User: The target is an acyl-CoA thioesterase from Halobacteria, possibly a single domain of it: MDHPDLHYESAVEVRYSDLDTFGHVNNAVYATLCEEARVDYFRDVFDLGVHDISFVVARMELDYRKAIPDVGDVTIAVGITGFGRTSFTMGYELRYGDDVVATAETVQVAVDEAGEPIEVPTEWRDQVAAARTRADDA

The starting binder is a nanobody: QVQLQESGGGLVQAGGSLRLSCVASGRTISDFLMVWFRQAPGKERKFVAAIFEKLTFYAESVKGRFTISRDNAKNTVHLQMNSLKPEDTAVYYCHSDDYREMENYWGKGTQVTVSS

The predicted pose of the binder on its target:
């Protein structure tokens, strides 16, 4: 699946403890996989660690397409899909093998240490554009 | 495409109350992050309060005195301002982040003046 905004890929391992009593990955784990991919994105695209980023996730939409039937890697295509002044959106496509198992979208509000909304750093727009260019050339 | 119009400003004595309204037209605001900013004379525009769904944010200087709320049926955001102080004197601006269209919009502002 080619989605130009989802230019970054992360692989996150599903482990035995993530399986429910039916042998499938628990639905709540899908959100955790998206979070791990988001952390990887911020590290690699913005050179920001988990302690350098301050935001509140204001909404998450998650569409389950297929059960993940076993342990192993889930590949997550992820990227920033839009910028407001104090908010930004990210999209996610989760794959297990060749199958799209879920898609998701999150809305984040950038906040300072006191929890007050702040402007999204203006340099992020250029950094995302540069990262998209590198992905296209690869 | 989205127009924001503030109302409800005016002159009020310290300790009094005002209720600001921001009516949006052009698109439904139910999914937008809606924000109030204010700008005192000669000062930078500063954050006051924001709302997204039921999630609310407040500047420390207004916590406990101001309440932001949303009326989706009227496509309107309100700012209830209680226990007003002269320091609250400013032009208050309504702002929306339309993260779906990657746009943001500003209203024209409404003057709030708090006399001592």
């Amino acid at each position: 699946m080619d989605h130009p905004d989802l230019h970054y890929e992360s692989a996150v391992e599903v482990r035995y403890s993530d399986l429910d009593t039916f042998g499938h990955v628990n639905n709540a784990v899908y959100a955790t996989l998206c979070e791990e991919a988001r952390v990887d994105y911020f590290r690699d695209v913005f050179d920001l660690g988990v302690h350098d980023i301050s935001f509140v996730v204001a909404r998450m939409e998650l569409d389950y397409r297929k059960a993940i039937p076993d342990v192993g890697d889930v590949t997550i295509a992820v990227g920033i899909t839009g910028f407001g002044r104090t908010s930004f959106t990210m999209g996610y496509e989760l794959r297990y093998g060749d199958d799209v198992v879920a898609t998701a979208e999150t809305v984040q509000v950038a906040v300072d240490e006191a929890g007050e909304p702040i402007e999204v750093p203006t340099e992020w727009r250029d950094q995302v554009a540069a990262a998209r260019t590198r992905a296209d050339d690869a | 495409q989205v127009q924001l119009q503030e109302s409800g400003g005016g002159l009020v004595q310290a300790g009094g109350s005002l209720r600001l309204s921001c009516v949006a037209s052009g698109r439904t605001i139910s999914d937008f992050l809606m924000v109030w900013f204010r700008q005192a004379p000669g000062k930078e525009r500063k954050f006051v309060a924001a709302i997204f769904e039921k999630l609310t944010f407040y500047a420390e200087s207004v916590k406990g005195r101001f309440t932001i709320s949303r009326d989706n049926a009227k496509n309107t955001v309100h700012l209830q301002m209680n226990s007003l102080k002269p320091e609250d004197t400013a032009v208050y601006y309504c702002h929306s982040d339309d993260y779906r269209e990657m746009e943001n919009y500003w209203g024209k502002g409404t003057q709030v003046t708090v006399s001592s």

Where is the site?

Model: It covers target strands carrying V56, A58, R59, G82, F83, S87, T89, E105, V107, V109 and V111, the loops G84–T86 and G115–P117, and R125 on a helix. Numbering is sequential along each chain, without an antibody scheme. All structures and outcomes here are predictions, with no measured affinities behind them.

User: The starting design has no reliable pose, so its contacts are unknown. What does A59P in the binder's CDR2 do?

Model: Predicted affinity decreases. Proline restricts the backbone, but with the pose still uncertain, contacts offer no explanation. The starting sequence remains the working design.

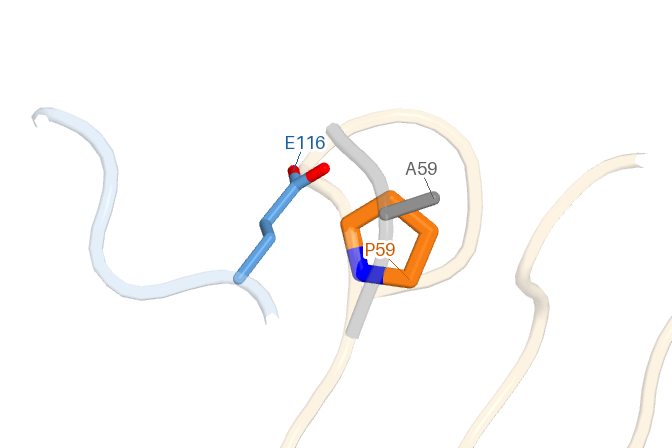
Binder mutation A59P near target E116, with the old side chain gray, the new one orange and target residues blue. Dashes in these pictures mark polar contacts in a single prediction; some don't hold up in repeat predictions, and the text doesn't count them.

User: What about Y99F in CDR3, where the tyrosine likewise has no defined partners?

Model: The modelled interaction gets stronger, and this becomes the working design. A credible pose emerges, with F99 against target T89 and V107. Only a hydroxyl is removed, which suggests that it fits poorly there or is costly to bury.

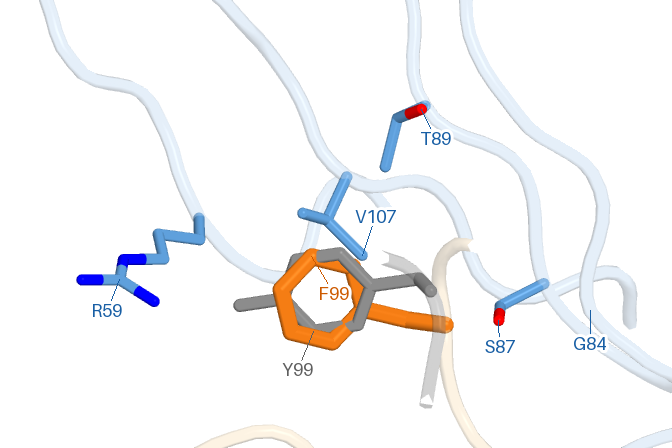
Y99F with target R59, G84, S87, T89 and V107.

User: Take E53D+M102D+N104E. Binder E53 forms a salt bridge with target R59, M102 lies against target R85 and R125, and N104 grazes R85.

Model: Predicted affinity is about level, so the working design stays. D102 pairs with R125 and E104 with R85, while the shorter D53 hardly reaches R59. The gains and losses may cancel.

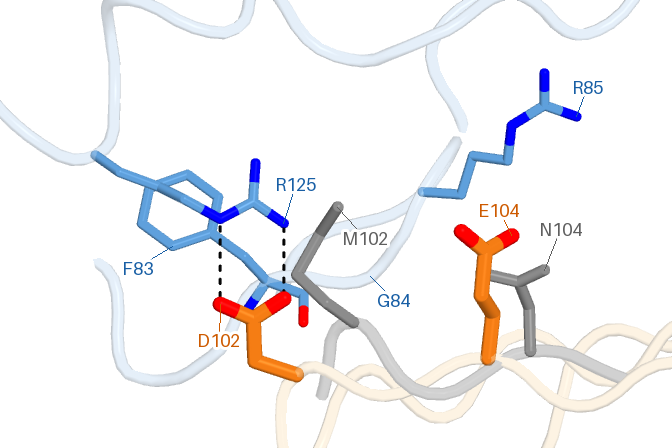
M102D and N104E with target F83, G84, R85 and R125.

User: And L33D+A59F+F99W? L33 in CDR1 rests on target P117, A59 brushes target E116, and F99 meets T89 and V107.

Model: Predicted affinity falls sharply, and the variant is dropped. No dependable pose remains. A charge beside proline or the bulk of either new ring could be responsible, but their effects cannot be separated.

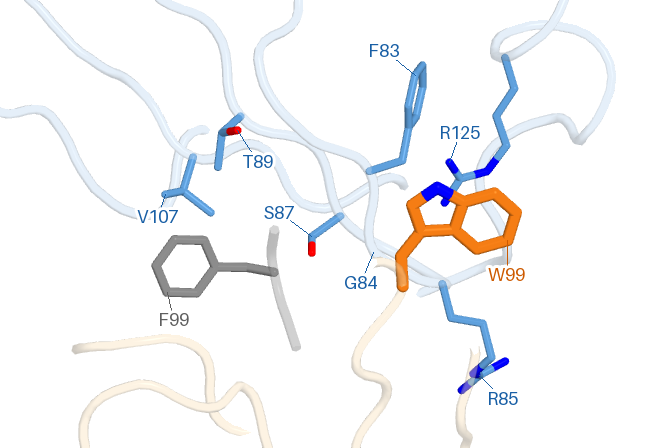
F99W, laid onto the working design's pose, with target F83, G84, R85, S87, T89, V107 and R125.

User: How does E53Y fare, replacing the glutamate paired with target R59?

Model: It underperforms in silico and is not kept. Y53 lies along R59 and hydrogen-bonds to it, but a neutral ring probably cannot make up for the lost charge attraction, and no new salt bridge compensates.

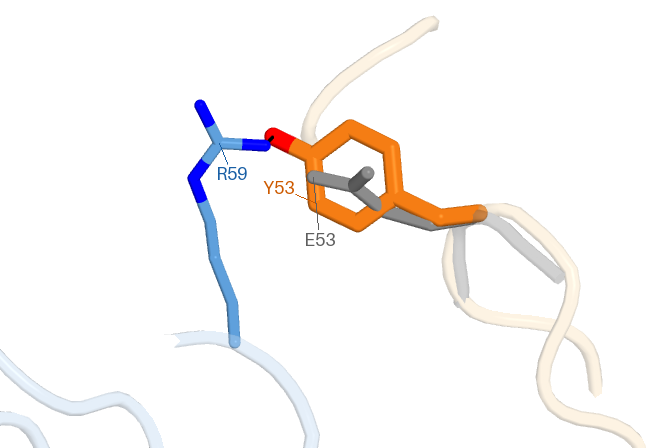
E53Y beside target R59.

User: Consider D31G+H95D+F99L. Binder D31 also pairs with target R59, H95 lightly touches R85, and F99 sits on T89 and V107.

Model: The modelled interaction gets weaker and the pose becomes uncertain, so the working design is unchanged. Losing the D31 charge or the ring at 99 may matter, though H95D could contribute too.

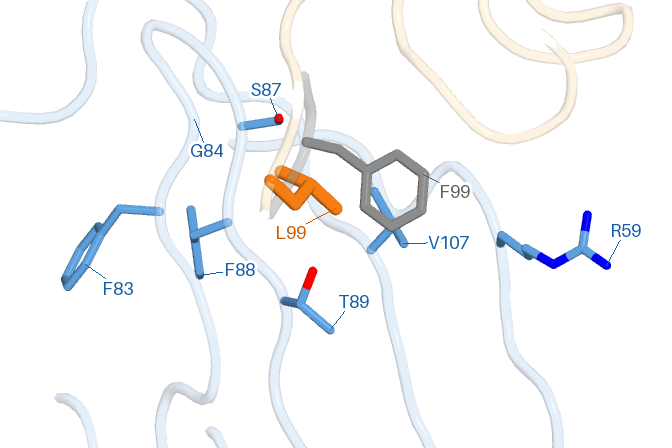
F99L with target R59, F83, G84, S87, F88, T89 and V107.

User: What happens with Y58F+F99H+R100K? Binder Y58 skims target E116, F99 contacts T89 and V107, and R100 forms a salt bridge with target E105.

Model: Predicted affinity hardly moves, and the mutations are not adopted. H99 keeps the V107 contact and hydrogen-bonds to R59, T89 and, backbone to backbone, G84. K100 holds E105 and touches T89, while F58 still skims E116. Position 99 apparently accepts a polar ring if it is compact, at least in this combination.

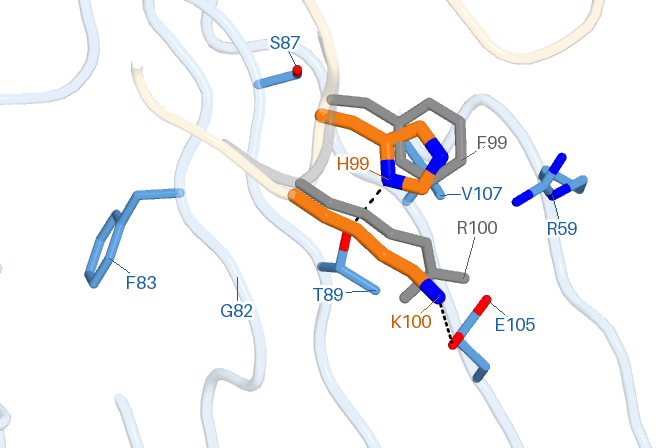
F99H and R100K with target R59, G82, F83, S87, T89, E105 and V107.

User: How about L33A+D97N+F99L? L33 touches target P117, and F99 touches T89 and V107. D97 lies against target R85, forms a salt bridge with it and hydrogen-bonds to T86.

Model: Predicted affinity decreases steeply, leaving no trustworthy pose, and the variant is set aside. It shrinks two hydrophobic side chains and removes the charge facing R85, any of which could contribute.

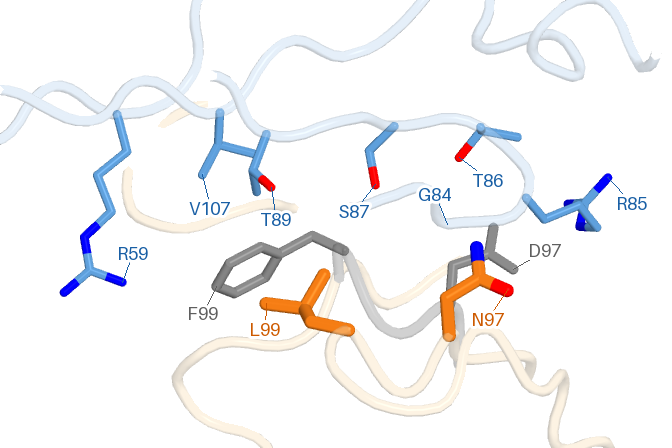
F99L and D97N, laid onto the working design's pose, with target R59, G84, R85, T86, S87, T89 and V107.

User: Binder E101 makes a backbone-to-backbone hydrogen bond with target F83. What does E101N do?

Model: The modelled interaction weakens, so the working design keeps E101. N101 has no lasting contact with the target. Since the lost bond involves only backbone atoms, the side chain may act indirectly, through the shape of CDR3.

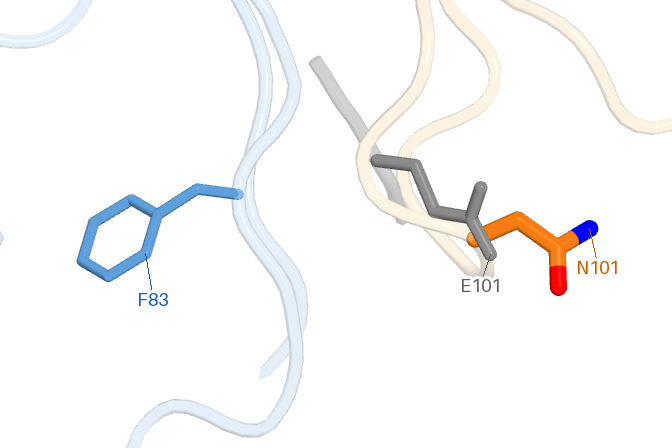
E101N beside target F83.

User: What of E53R+F57Y+Y58R in CDR2? E53 pairs with target R59, F57 nestles among target V56, V109, V111 and P117, and Y58 brushes E116.

Model: This variant underperforms badly in silico, cannot be placed reliably and is discarded. In the earlier pose, R53 would face another positive charge and Y57 would bring a hydroxyl into a nonpolar patch. Both are plausible causes, though neither is isolated.

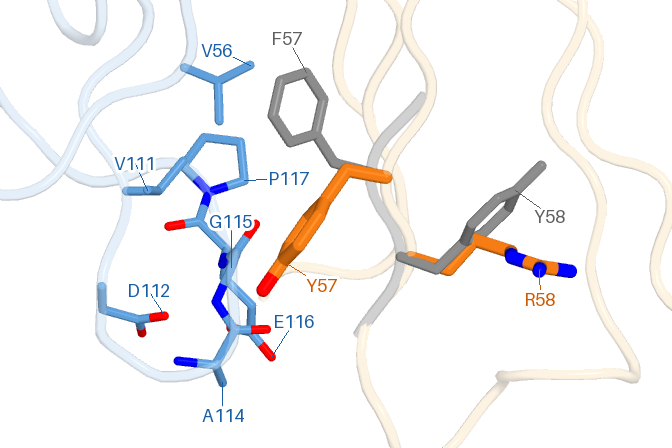
F57Y and Y58R, laid onto the working design's pose, with target V56, V111, D112, A114, G115, E116 and P117.

User: Take F52L+E53D+F99Y+E101N. F52 contacts target A58, R59 and V107, and E53 pairs with R59. F99 rests on T89 and V107, and E101 bonds to the F83 backbone.

Model: Predicted affinity falls a long way and the pose is no longer clear, so nothing carries forward. Restoring Y99 and adding E101N are likely contributors, as each is unfavorable alone. That says little about the other two mutations.

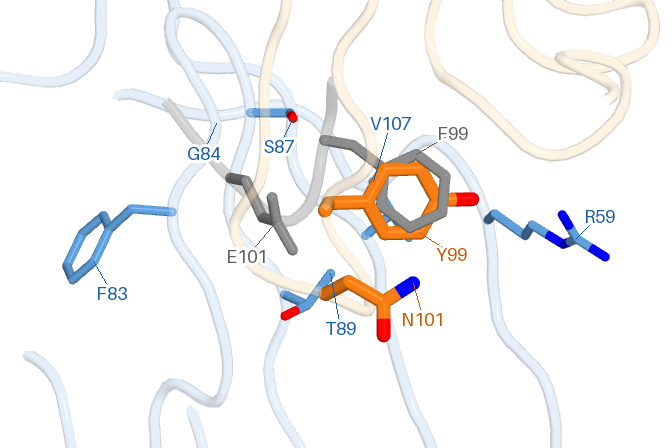
F99Y and E101N with target R59, F83, G84, S87, T89 and V107.

User: And L33F+A50Y+F57H+D97G? L33 touches target P117, which A50 only just reaches. F57 covers V56, V109, V111 and P117, while D97 holds R85 and T86.

Model: The modelled interaction gets much weaker, with no settled pose, and the working design stands. Larger rings may crowd P117, histidine is polar for the valine patch, and glycine removes the carboxylate at 97. No single cause can be picked out.

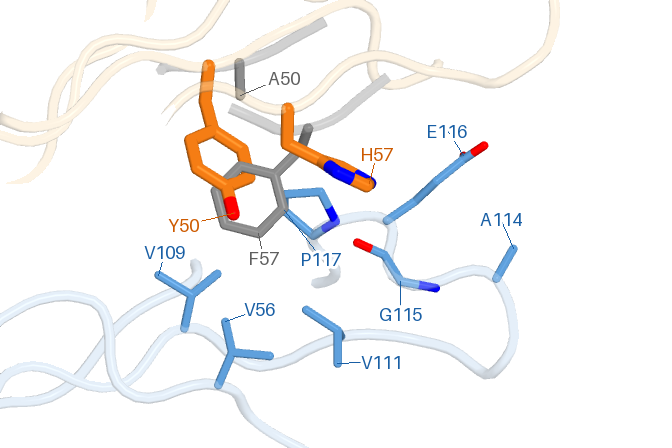
F57H and A50Y with target V56, V109, V111, A114, G115, E116 and P117.

User: What about S30T+K54S+E101N+M102D? Binder S30 and K54 have no persistent target contacts. E101 bonds to the F83 backbone, and M102 lies against R85 and R125.

Model: Predicted affinity increases, and all four mutations enter the working design. D102 touches F83 and forms a salt bridge with R125, while T30, S54 and N101 make no stable contacts. The new charge pair may help, as may removing a lysine near an arginine-rich site. However, M102D also appears in an earlier neutral variant and E101N is unfavorable alone, so the credit belongs to the set.

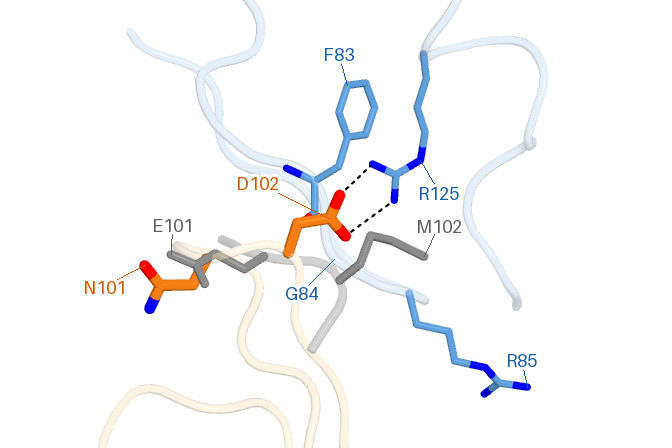
M102D and E101N with target F83, G84, R85 and R125.

User: In this working design, E53 lies against target R59 and forms a salt bridge with it. What does E53D alone do?

Model: Predicted affinity is essentially unchanged, so E53 stays. D53 keeps the salt bridge but loses the packing, suggesting that charge matters more than length here.

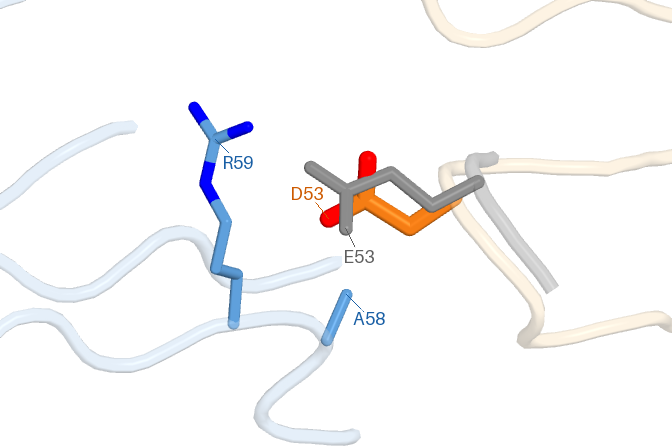
E53D with target A58 and R59.

User: How does F52L+E53D+L55V fare? F52 touches target A58, R59 and V107, E53 lies against R59 and pairs with it, and L55 touches A58.

Model: It outperforms the working design in silico and replaces it. L52 and V55 both contact A58, and D53 keeps the salt bridge. Elsewhere, T30 gains a backbone hydrogen bond to R59, and F57 gains contact with V111. As E53D alone is neutral, the smaller side chains at 52 and 55 may let the loops settle closer, though their roles are not separated.

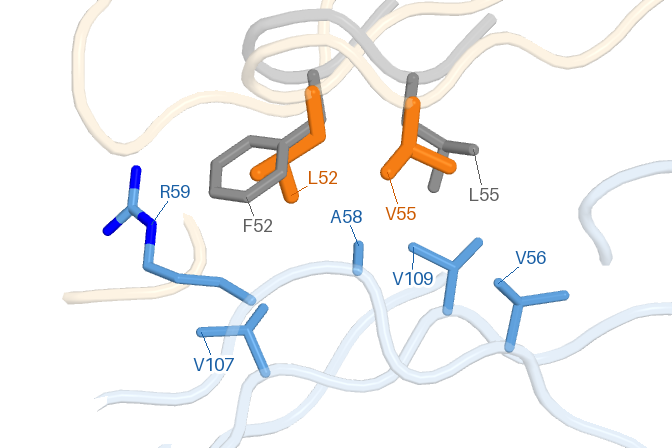
F52L and L55V with target V56, A58, R59, V107 and V109.

User: Which design is best overall, and what does this target want from a binder?

Model: The best carries S30T+F52L+E53D+K54S+L55V+Y99F+E101N+M102D, with a confidently modelled interface and predicted affinity far above the start: QVQLQESGGGLVQAGGSLRLSCVASGRTITDFLMVWFRQAPGKERKFVAAILDSVTFYAESVKGRFTISRDNAKNTVHLQMNSLKPEDTAVYYCHSDDFRNDENYWGKGTQVTVSS

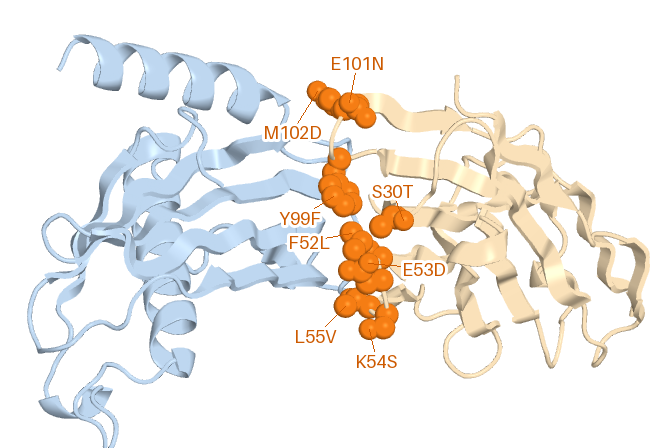
The final complex, with the target pale blue, the binder pale orange and side chains that differ from the start as orange spheres.

The predictions favor a hydrophobic core bordered by acidic side chains. Binder F57 covers target V56, V109, V111 and P117, supported by L33 on V109 and framework F47 on E116 and P117. Modest aliphatic side chains at 52 and 55 suit target A58. Position 99, against target S87, T89 and V107, favors a compact ring: phenylalanine, or possibly histidine.

Around that core, binder D31 and an acid at 53 pair with target R59, and D102 pairs with R125 while bonding to the F83 backbone. D97 hydrogen-bonds along target R85–S87, with H95 also engaging R85. A positive side chain at 100 meets target E105, although R100 also sits near the like-charged R59.

The predictions argue against tyrosine at 99 or 53, and against E101N on its own. Proline at binder 59 is also disfavored, though without a pose to explain it. Replacing D31, L33, F57 or D97, or putting leucine or tryptophan at 99, looks risky, but that evidence comes only from combined mutations.